Engineer: The target is a YqaJ viral recombinase family protein from Eubacteriales: MILHDPQTRQEWLMHRKGGIGGSDAACVVGLNQYKSNVQLWEEKVGLSKAKDISNQAAVAFGIAAEPVIRDLFRVEHPEFEIEHHPFRMYAEENHKWLYATLDGELMLRQENARGILEIKTCTLQNSVQWEEWNNQLPQNYYVQVLHQLLATGWDFVCLCAYLRYTSGGMPRKQIREYTIMRSDVLDDLEWLLEKEETFWQMVQTQAKPALILPEI

The starting nanobody, numbered sequentially along its chain, is: QVQLVETGGGLVQPGGSLRLSCTASGYISYEESSNWVRQAPGKGLEWLSGIDRDGGTTYYVDSVKGRFTISRDNAKNTLYLQMNSLQPDDTAVYFCARVENGMRNGPMIYIWGQGTQVTVSS

Structure prediction before any mutation:
């Protein structure tokens, strides 16, 4: 359901303090290399302030490119009706603290199925990074799309990845599309919901969680 | 999320014994195993012992076999390490580490306690 539909970024930022957003999901489960679950908890209880990274060059490119990538996706996918509501927040009725703002809202014209468009811009520099995108999503982005499925209850996610790299000294790009059906990931959705619910309860009770790290 | 609290550390003479405890509190467990890890002064982490979630299988590094015994009481959500025949080079901070299953095709995750100091000196 639509939890909030603010008209300004400032109002949207205020609403985001009341829960866990899609960009927080990887931190909750220890899959964000730059922010631990403990650091996220400190931000949510008010012991620290989130960094504003909007002026970093890679972030600035992603912000500028997103509407262009969405328009290209629309042209290439006539089977979808596509809406974009930059500040609309979705949450499941029983977990209003678990919310998502979407890069696009998809409706299959003939099947009445609802989906999420997620747009990622990334710069890839080595074979390890390329392997993370080889018939799979990087784990941190996979958790984000699982979070979006929890928040919306919708049927699928299309992730459109704009992958930038250098080959032969020349800038290059490649666009890849990934589809995740809700029905194929039900066990992972249950797992993530339990982790996020427990994390949010620890925020509400101001109980500091143990540090979570992935297996090396 | 879970909290892990280690207790039972302290000062002991060479040849002495200590029993460490690690109590888990919080919701929901996807545990595969629980482990003891130590860090001696100025050194890296050293894995010592592990036990599966139901207590059926235990593992030890060679240097502690026969001296240390890992056990668990699942009714109390508590992991134990009985340490006998302690020597000065067993001096370290001892951590419990809980290993949980992650997502399908994802890595397992480690959840770490804060640690308890064990000092062995005469």
């Amino acid at each position: 359901m639509i939890l909030h539909d603010p008209q300004t970024r400032q109002e949207w930022l205020m609403h985001r303090k009341g829960g866990i957003g899609g960009s927080d999901a990887a931190c909750v489960v220890g899959l964000n290399q730059y922010k631990s679950n403990v650091q996220l908890w400190e931000e949510k209880v008010g012991l620290s302030k989130a960094k504003d990274i909007s002026n970093q060059a890679a972030v600035a490119f992603g912000i500028a490119a997103e509407p262009v990538i969405r328009d290209l996706f629309r042209v290439e996918h006539p089977e979808f009706e596509i809406e974009h509501h930059p500040f609309r927040m979705y949450a499941e009725e029983n977990h209003k603290w678990l919310y998502a703002t979407l890069d696009g809202e998809l409706m299959l014209r003939q099947e009445n199925a609802r989906g999420i468009l997620e747009i990622k811009t990334c710069t890839l520099q080595n074979s390890v990074q390329w392997e993370e995108w080889n018939n799979q999503l990087p784990q941190n982005y996979y958790v984000q799309v699982l979070h979006q499925l929890l928040a919306t209850g919708w049927d699928f996610v299309c992730l459109c990845a704009y992958l930038r790299y250098t080959s032969g000294g020349m800038p290059r790009k490649q666009i890849r599309e990934y589809t995740i059906m809700r029905s194929d990931v039900l066990d992972d959705l249950e797992w993530l919901l339990e982790k996020e619910e427990t994390f949010w309860q620890m925020v509400q009770t101001q109980a500091k969680p143990a540090l979570i790290l992935p297996e090396i | 999320q879970v909290q892990l609290v280690e207790t039972g550390g302290g000062l002991v003479q060479p040849g002495g014994s200590l029993r460490l405890s690690c109590t888990a509190s919080g919701y929901i467990s996807y545990e595969e195993s629980s482990n003891w890890v130590r860090q001696a002064p100025g050194k890296g982490l050293e894995w010592l012992s592990g036990i599966d979630r139901d207590g059926g299988t235990t593992y030890y590094v060679d240097s502690v076999k026969g001296r240390f015994t890992i056990s668990r009481d699942n009714a109390k959500n508590t992991l134990y390490l009985q340490m006998n025949s302690l020597q000065p080079d067993d001096t370290a901070v001892y951590f419990c580490a809980r290993v949980e299953n992650g997502m399908r095709n994802g890595p397992m995750i480690y959840i770490w306690g804060q640690g308890t100091q064990v000092t062995v000196s005469s």

Analyst: Every structure and binding outcome here is predicted, and none is measured.

Engineer: The binder's I109, in CDR3, rests against target I212. What does I109W do?

Analyst: Predicted affinity is lower, so the start remains the incumbent. The mutant has no reliable pose, but the indole may simply be too bulky for this spot.

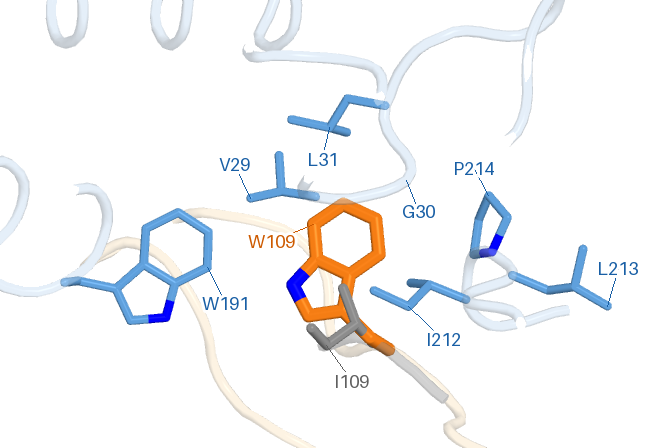
I109W is shown near target L31, W191, I212 and P214, with the old side chain gray, the new one orange and target residues blue. Dashes in these pictures mark polar contacts in a single prediction; the discussion ignores those that don't recur across predictions.

Engineer: What about G102W? That CDR3 glycine only grazes target W191.

Analyst: The predicted effect is strongly negative, and the binder cannot be placed with confidence. The loop may need glycine's small size or backbone freedom.

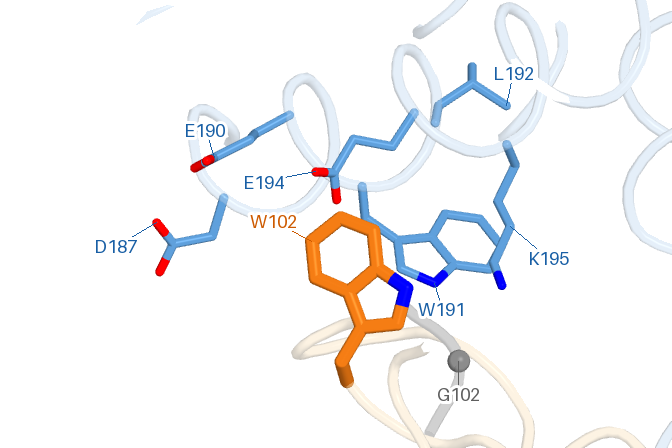
G102W is laid onto the earlier design's pose, near target E190, W191 and E194.

Engineer: In CDR1, Y30 lies against target W191 and E194. How does Y30G fare?

Analyst: The modelled interface deteriorates, leaving no dependable pose. Glycine gives up both the ring and its polar tip, and may also loosen the loop.

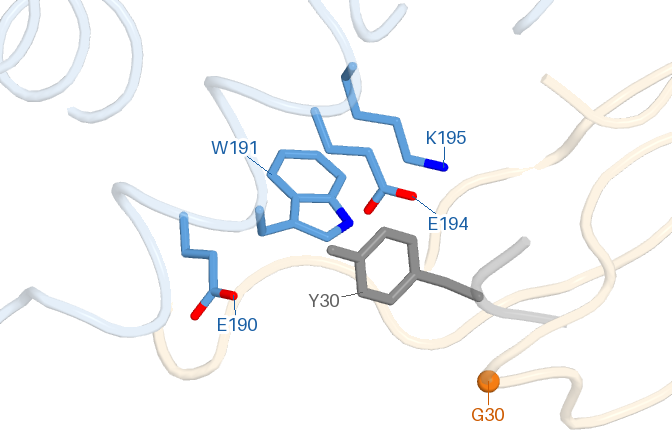
Y30G is shown with target E190, W191, E194 and K195.

Engineer: And I111A, where CDR3 just brushes target A210, L211 and I212?

Analyst: Predicted affinity is much lower. No trustworthy pose emerges, and such light contacts don't explain the loss. The isoleucine might support the binder's own loop.

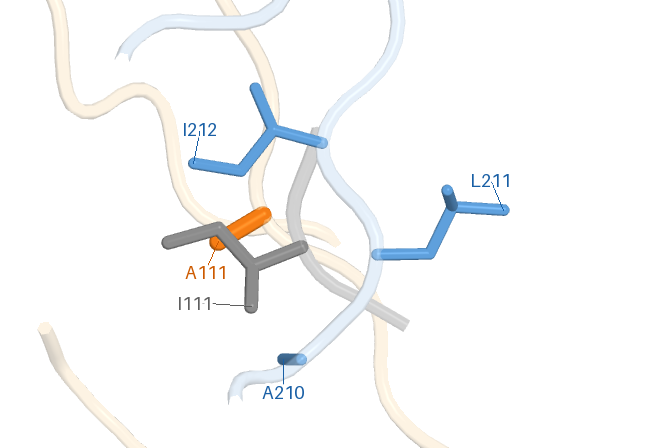
I111A appears beside target A210, L211 and I212.

Engineer: CDR3's N101 hydrogen-bonds through its backbone to target W191. What happens with N101K?

Analyst: The predicted effect is positive, and this mutant becomes the incumbent. The lysine hardly meets W191, so direct contacts don't account for the gain. Its positive charge might suit this acidic stretch of the target.

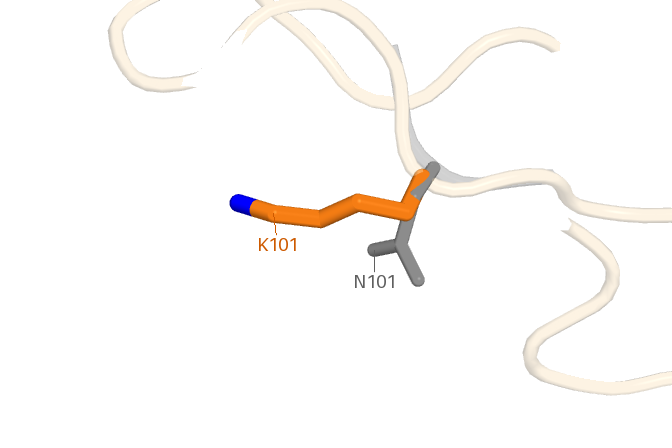
N101K is shown with no target residue close enough to draw.

Engineer: With that lysine kept, what does G106T do? This CDR3 glycine makes slight contact with target Q139.

Analyst: The modelled interface deteriorates sharply, and the pose is uncertain. A branched threonine may block a backbone shape that glycine allows.

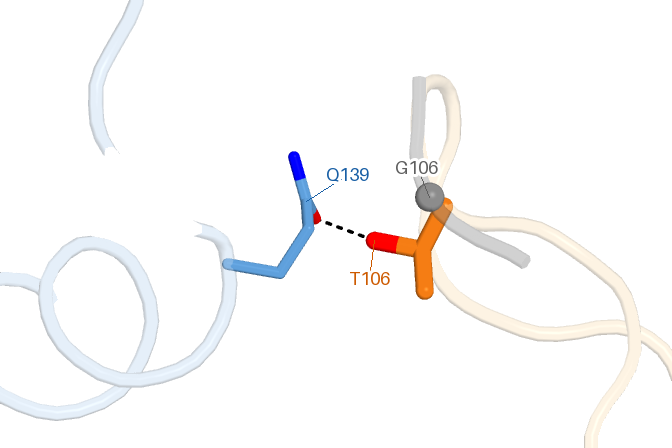
G106T is shown beside target Q139.

Engineer: How about G102M, at the binder glycine that skims target W191?

Analyst: Predicted affinity is far lower, with no reliable pose. Since flexible methionine and rigid tryptophan both suffer, this position probably has little room or needs glycine's flexibility.

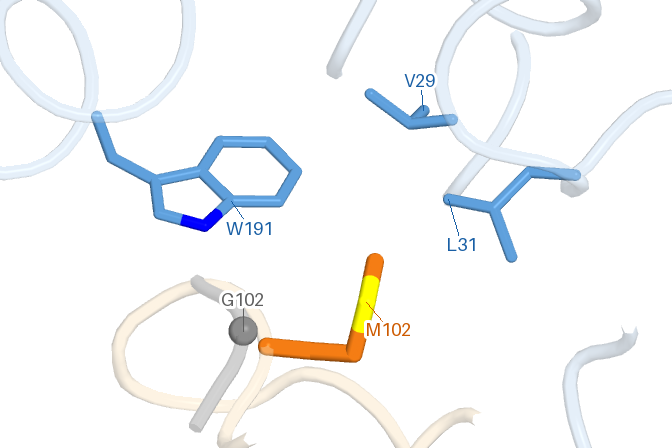
G102M appears with target V29, L31 and W191.

Engineer: In the incumbent, Y30 contacts target W191 and E194 and also hydrogen-bonds to E194. What does Y30F give?

Analyst: A large negative predicted effect, without a confident placement. Phenylalanine lacks only the hydroxyl, which suggests that a polar group matters beside the target's glutamate.

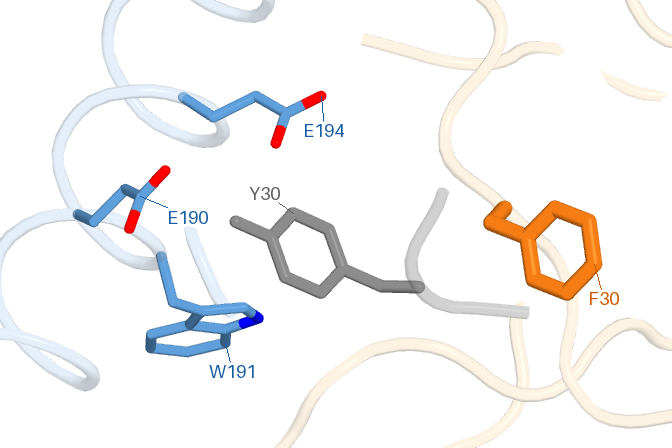
Y30F is laid onto the earlier design's pose, beside target E190, W191 and E194.

Engineer: CDR3's Y110 pairs its backbone with that of target L213 and leans on target E215. What about Y110V?

Analyst: The modelled interface improves, making N101K/Y110V the incumbent. Valine keeps both contacts, so they don't explain the gain. It favors extended backbones, however, and may steady the pairing with the target's strand.

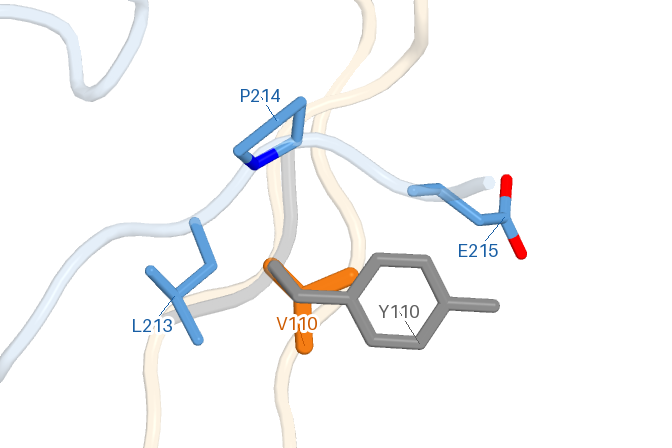
Y110V is shown along target L213, P214 and E215.

Engineer: On that background, binder Y30 sits against target W191 and E194. How does Y30N compare?

Analyst: Predicted affinity is about the same, and the incumbent keeps tyrosine. Asparagine only grazes W191, and binder P107 loses contact with target Q139, so the contacts don't explain the tolerance. Polarity may count for more than the ring, though the glycine and phenylalanine mutants have different backgrounds.

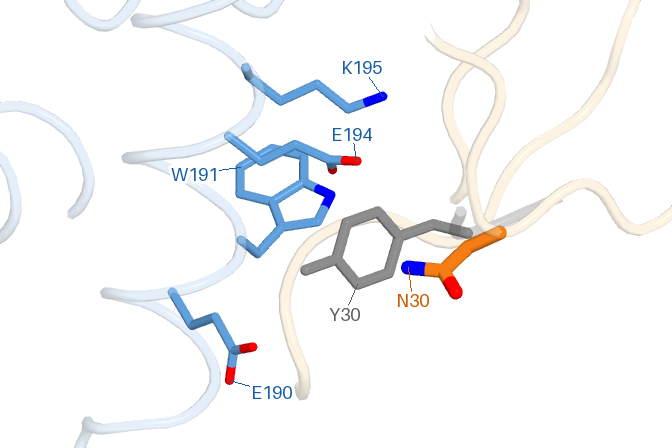
Y30N appears with target E190, W191, E194 and K195.

Engineer: M103 in CDR3 nestles among target Y142, V143, D188 and W191. What does M103Y do?

Analyst: The predicted effect is strongly negative. Tyrosine keeps those neighbors and adds target L31, but binder P107 loses target P214. The rigid ring may fit only by displacing the nearby loop.

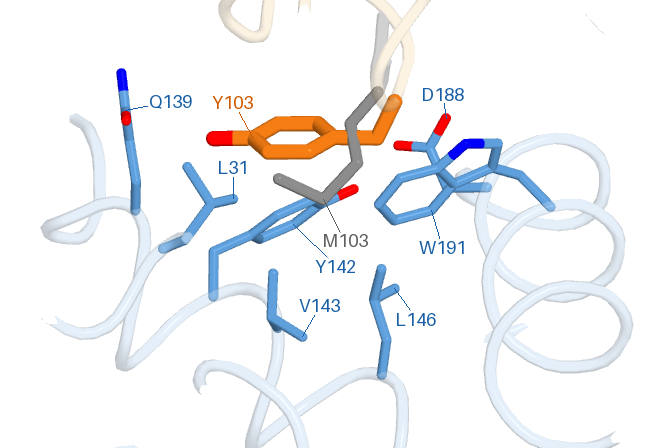
M103Y is shown among target L31, Y142, V143, D188 and W191.

Engineer: And I109L, where the binder's isoleucine touches target I212?

Analyst: Predicted affinity is higher, so the incumbent becomes N101K/I109L/Y110V. Leucine retains I212 and also reaches target W191 and P214. Moving the branch point outward probably fills this hydrophobic patch better, without tryptophan's bulk.

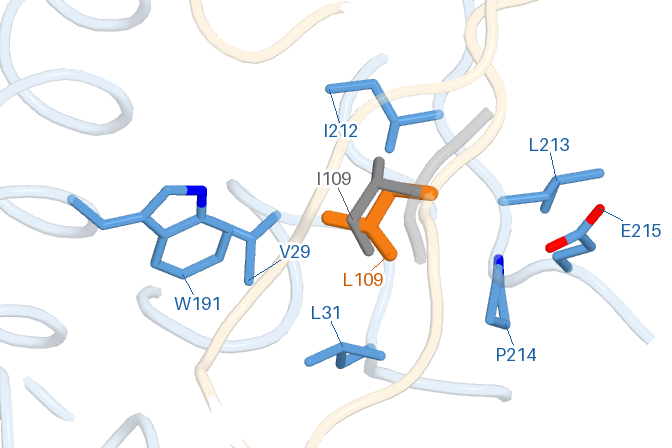
I109L appears among target V29, L31, W191, I212 and P214.

Engineer: CDR3's P107 lies against target L31, Q139 and P214. How does P107I fare?

Analyst: The modelled interface deteriorates greatly. Isoleucine keeps L31 and Q139 but trades P214 for target W191. Binder L109 also loses P214 while gaining target V29 and L31. Proline's ring probably holds the loop in a shape that seats both residues.

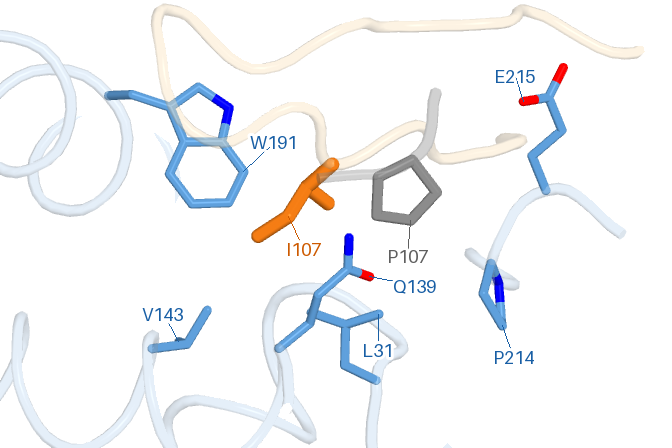
P107I is shown with target L31, Q139, W191 and P214.

Engineer: What about M103H, at the binder methionine surrounded by target Y142, V143, D188 and W191?

Analyst: Predicted affinity is much lower. Histidine leaves those residues for target D187. Binder P107 loses target P214, and binder L109 exchanges target W191 for L31. A polar ring seems poorly suited to the largely hydrophobic pocket.

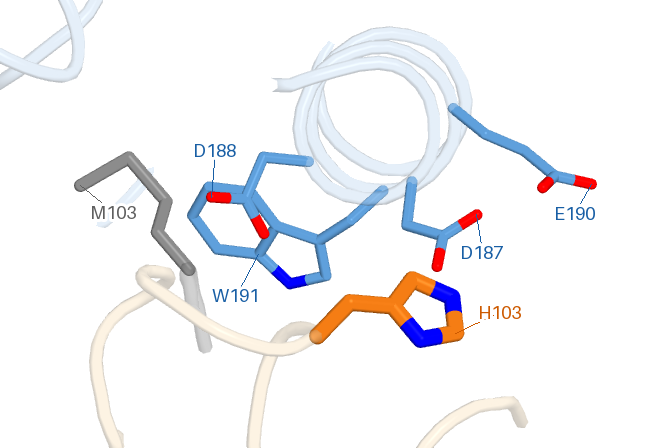
M103H is shown near target D187, D188, E190 and W191, with the old binder laid onto the new pose.

Engineer: Binder K101 scarcely touches target W191. Does K101R change anything?

Analyst: The predicted effect is about neutral, so lysine stays. Arginine makes a backbone hydrogen bond to W191, as the starting asparagine does. That suggests the charge shared by lysine and arginine matters more than this bond.

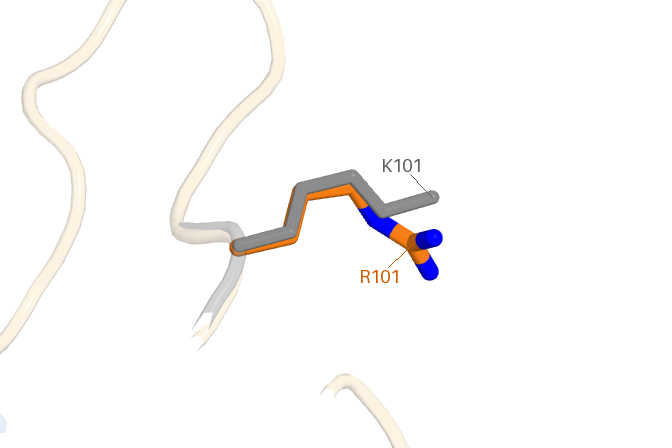
K101R appears with no target residue near enough to draw.

Engineer: How does M103K compare, given that binder methionine's contacts with target Y142, V143, D188 and W191?

Analyst: The modelled interface deteriorates severely. Lysine instead lies against target D187 and forms a salt bridge with target E190. Binder N105 picks up target Y142 and D188, and binder P107 gains target W191, but P107 and L109 both lose target P214. The charge probably keeps lysine out of the pocket, rearranging the loop at a cost the salt bridge cannot repay.

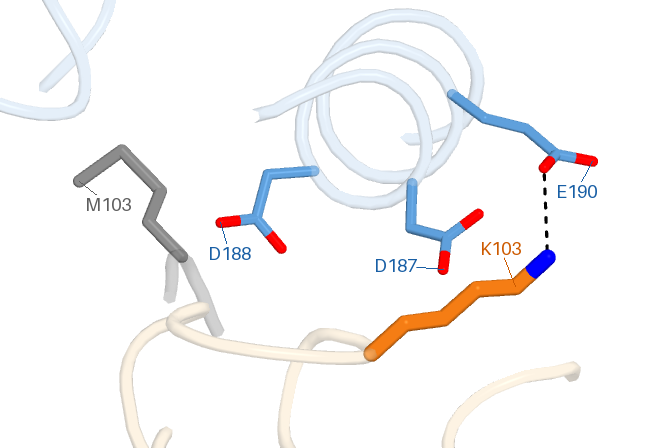
M103K is shown near target D187, D188 and E190, with the old binder laid onto the new pose.

Engineer: And P107L, replacing the binder proline that meets target L31, Q139 and P214?

Analyst: Predicted affinity is far lower, and there is no dependable pose. As with isoleucine, hydrophobicity apparently cannot replace proline's compact, constrained shape.

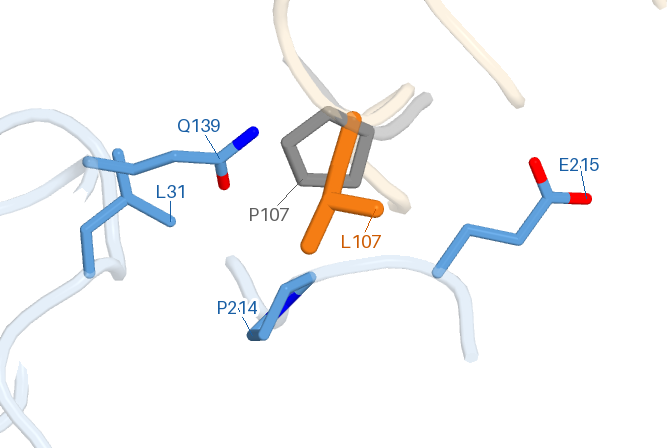
P107L appears with target L31, Q139, P214 and E215.

Engineer: Y27 in CDR1 lightly touches target E194. What does Y27H do?

Analyst: Predicted affinity is essentially unchanged, and the swap is not kept. Histidine rests against E194 and hydrogen-bonds to it, but that bond may only offset the cost of displacing water.

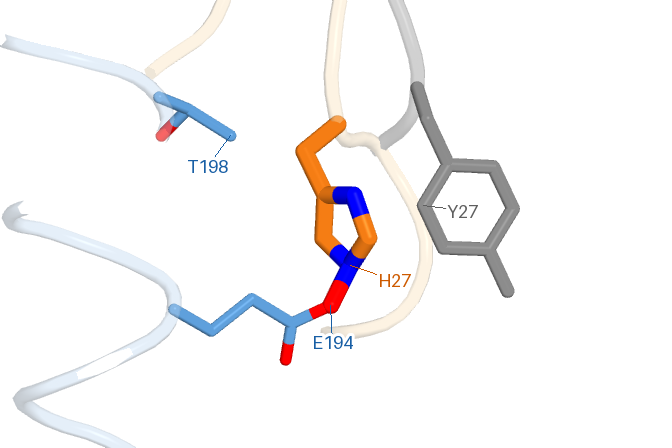
Y27H is shown beside target E194 and T198.

Engineer: Which design ranks highest overall?

Analyst: N101K/I109L/Y110V, with a confidently modelled interface and much higher predicted affinity than the start. Its sequence is: QVQLVETGGGLVQPGGSLRLSCTASGYISYEESSNWVRQAPGKGLEWLSGIDRDGGTTYYVDSVKGRFTISRDNAKNTLYLQMNSLQPDDTAVYFCARVEKGMRNGPMLVIWGQGTQVTVSS

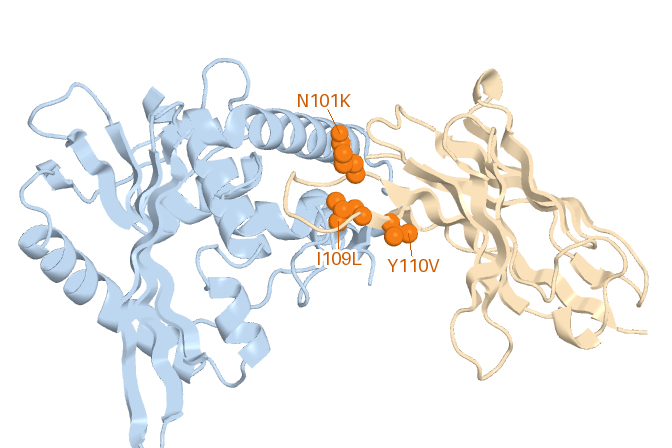
The whole final complex shows the target in pale blue and the binder in pale orange, with the N101K/I109L/Y110V side chains as orange spheres.

Engineer: What does this target want from a binder?

Analyst: The predictions favor a CDR3 with closely fitted hydrophobic side chains: methionine at 103 for the pocket around target Y142, V143 and W191, proline at 107 against target L31, Q139 and P214, and leucine at 109 spanning target W191, I212 and P214. They also favor valine at 110, where the backbone pairs with target L213, isoleucine at 111, and lysine or arginine at 101. In CDR1, position 30 does best with a polar group, from tyrosine or asparagine.

The modelled interface also includes backbone bonds from binder V2, M108 and W112 to target A210, E215 and L211, and salt bridges from binder E100 and R104 to target K195 and D187, respectively. Binder Q1 lies against target T198, F199 and M202. No swap tests these positions.

The predictions argue against enlarging the binder's glycines at 102 and 106, putting rings or lysine at 103, or replacing proline at 107 with a branched chain. They also disfavor tryptophan at 109, alanine at 111, and glycine or phenylalanine at 30. An added contact seems worth little if it unseats the rest of CDR3.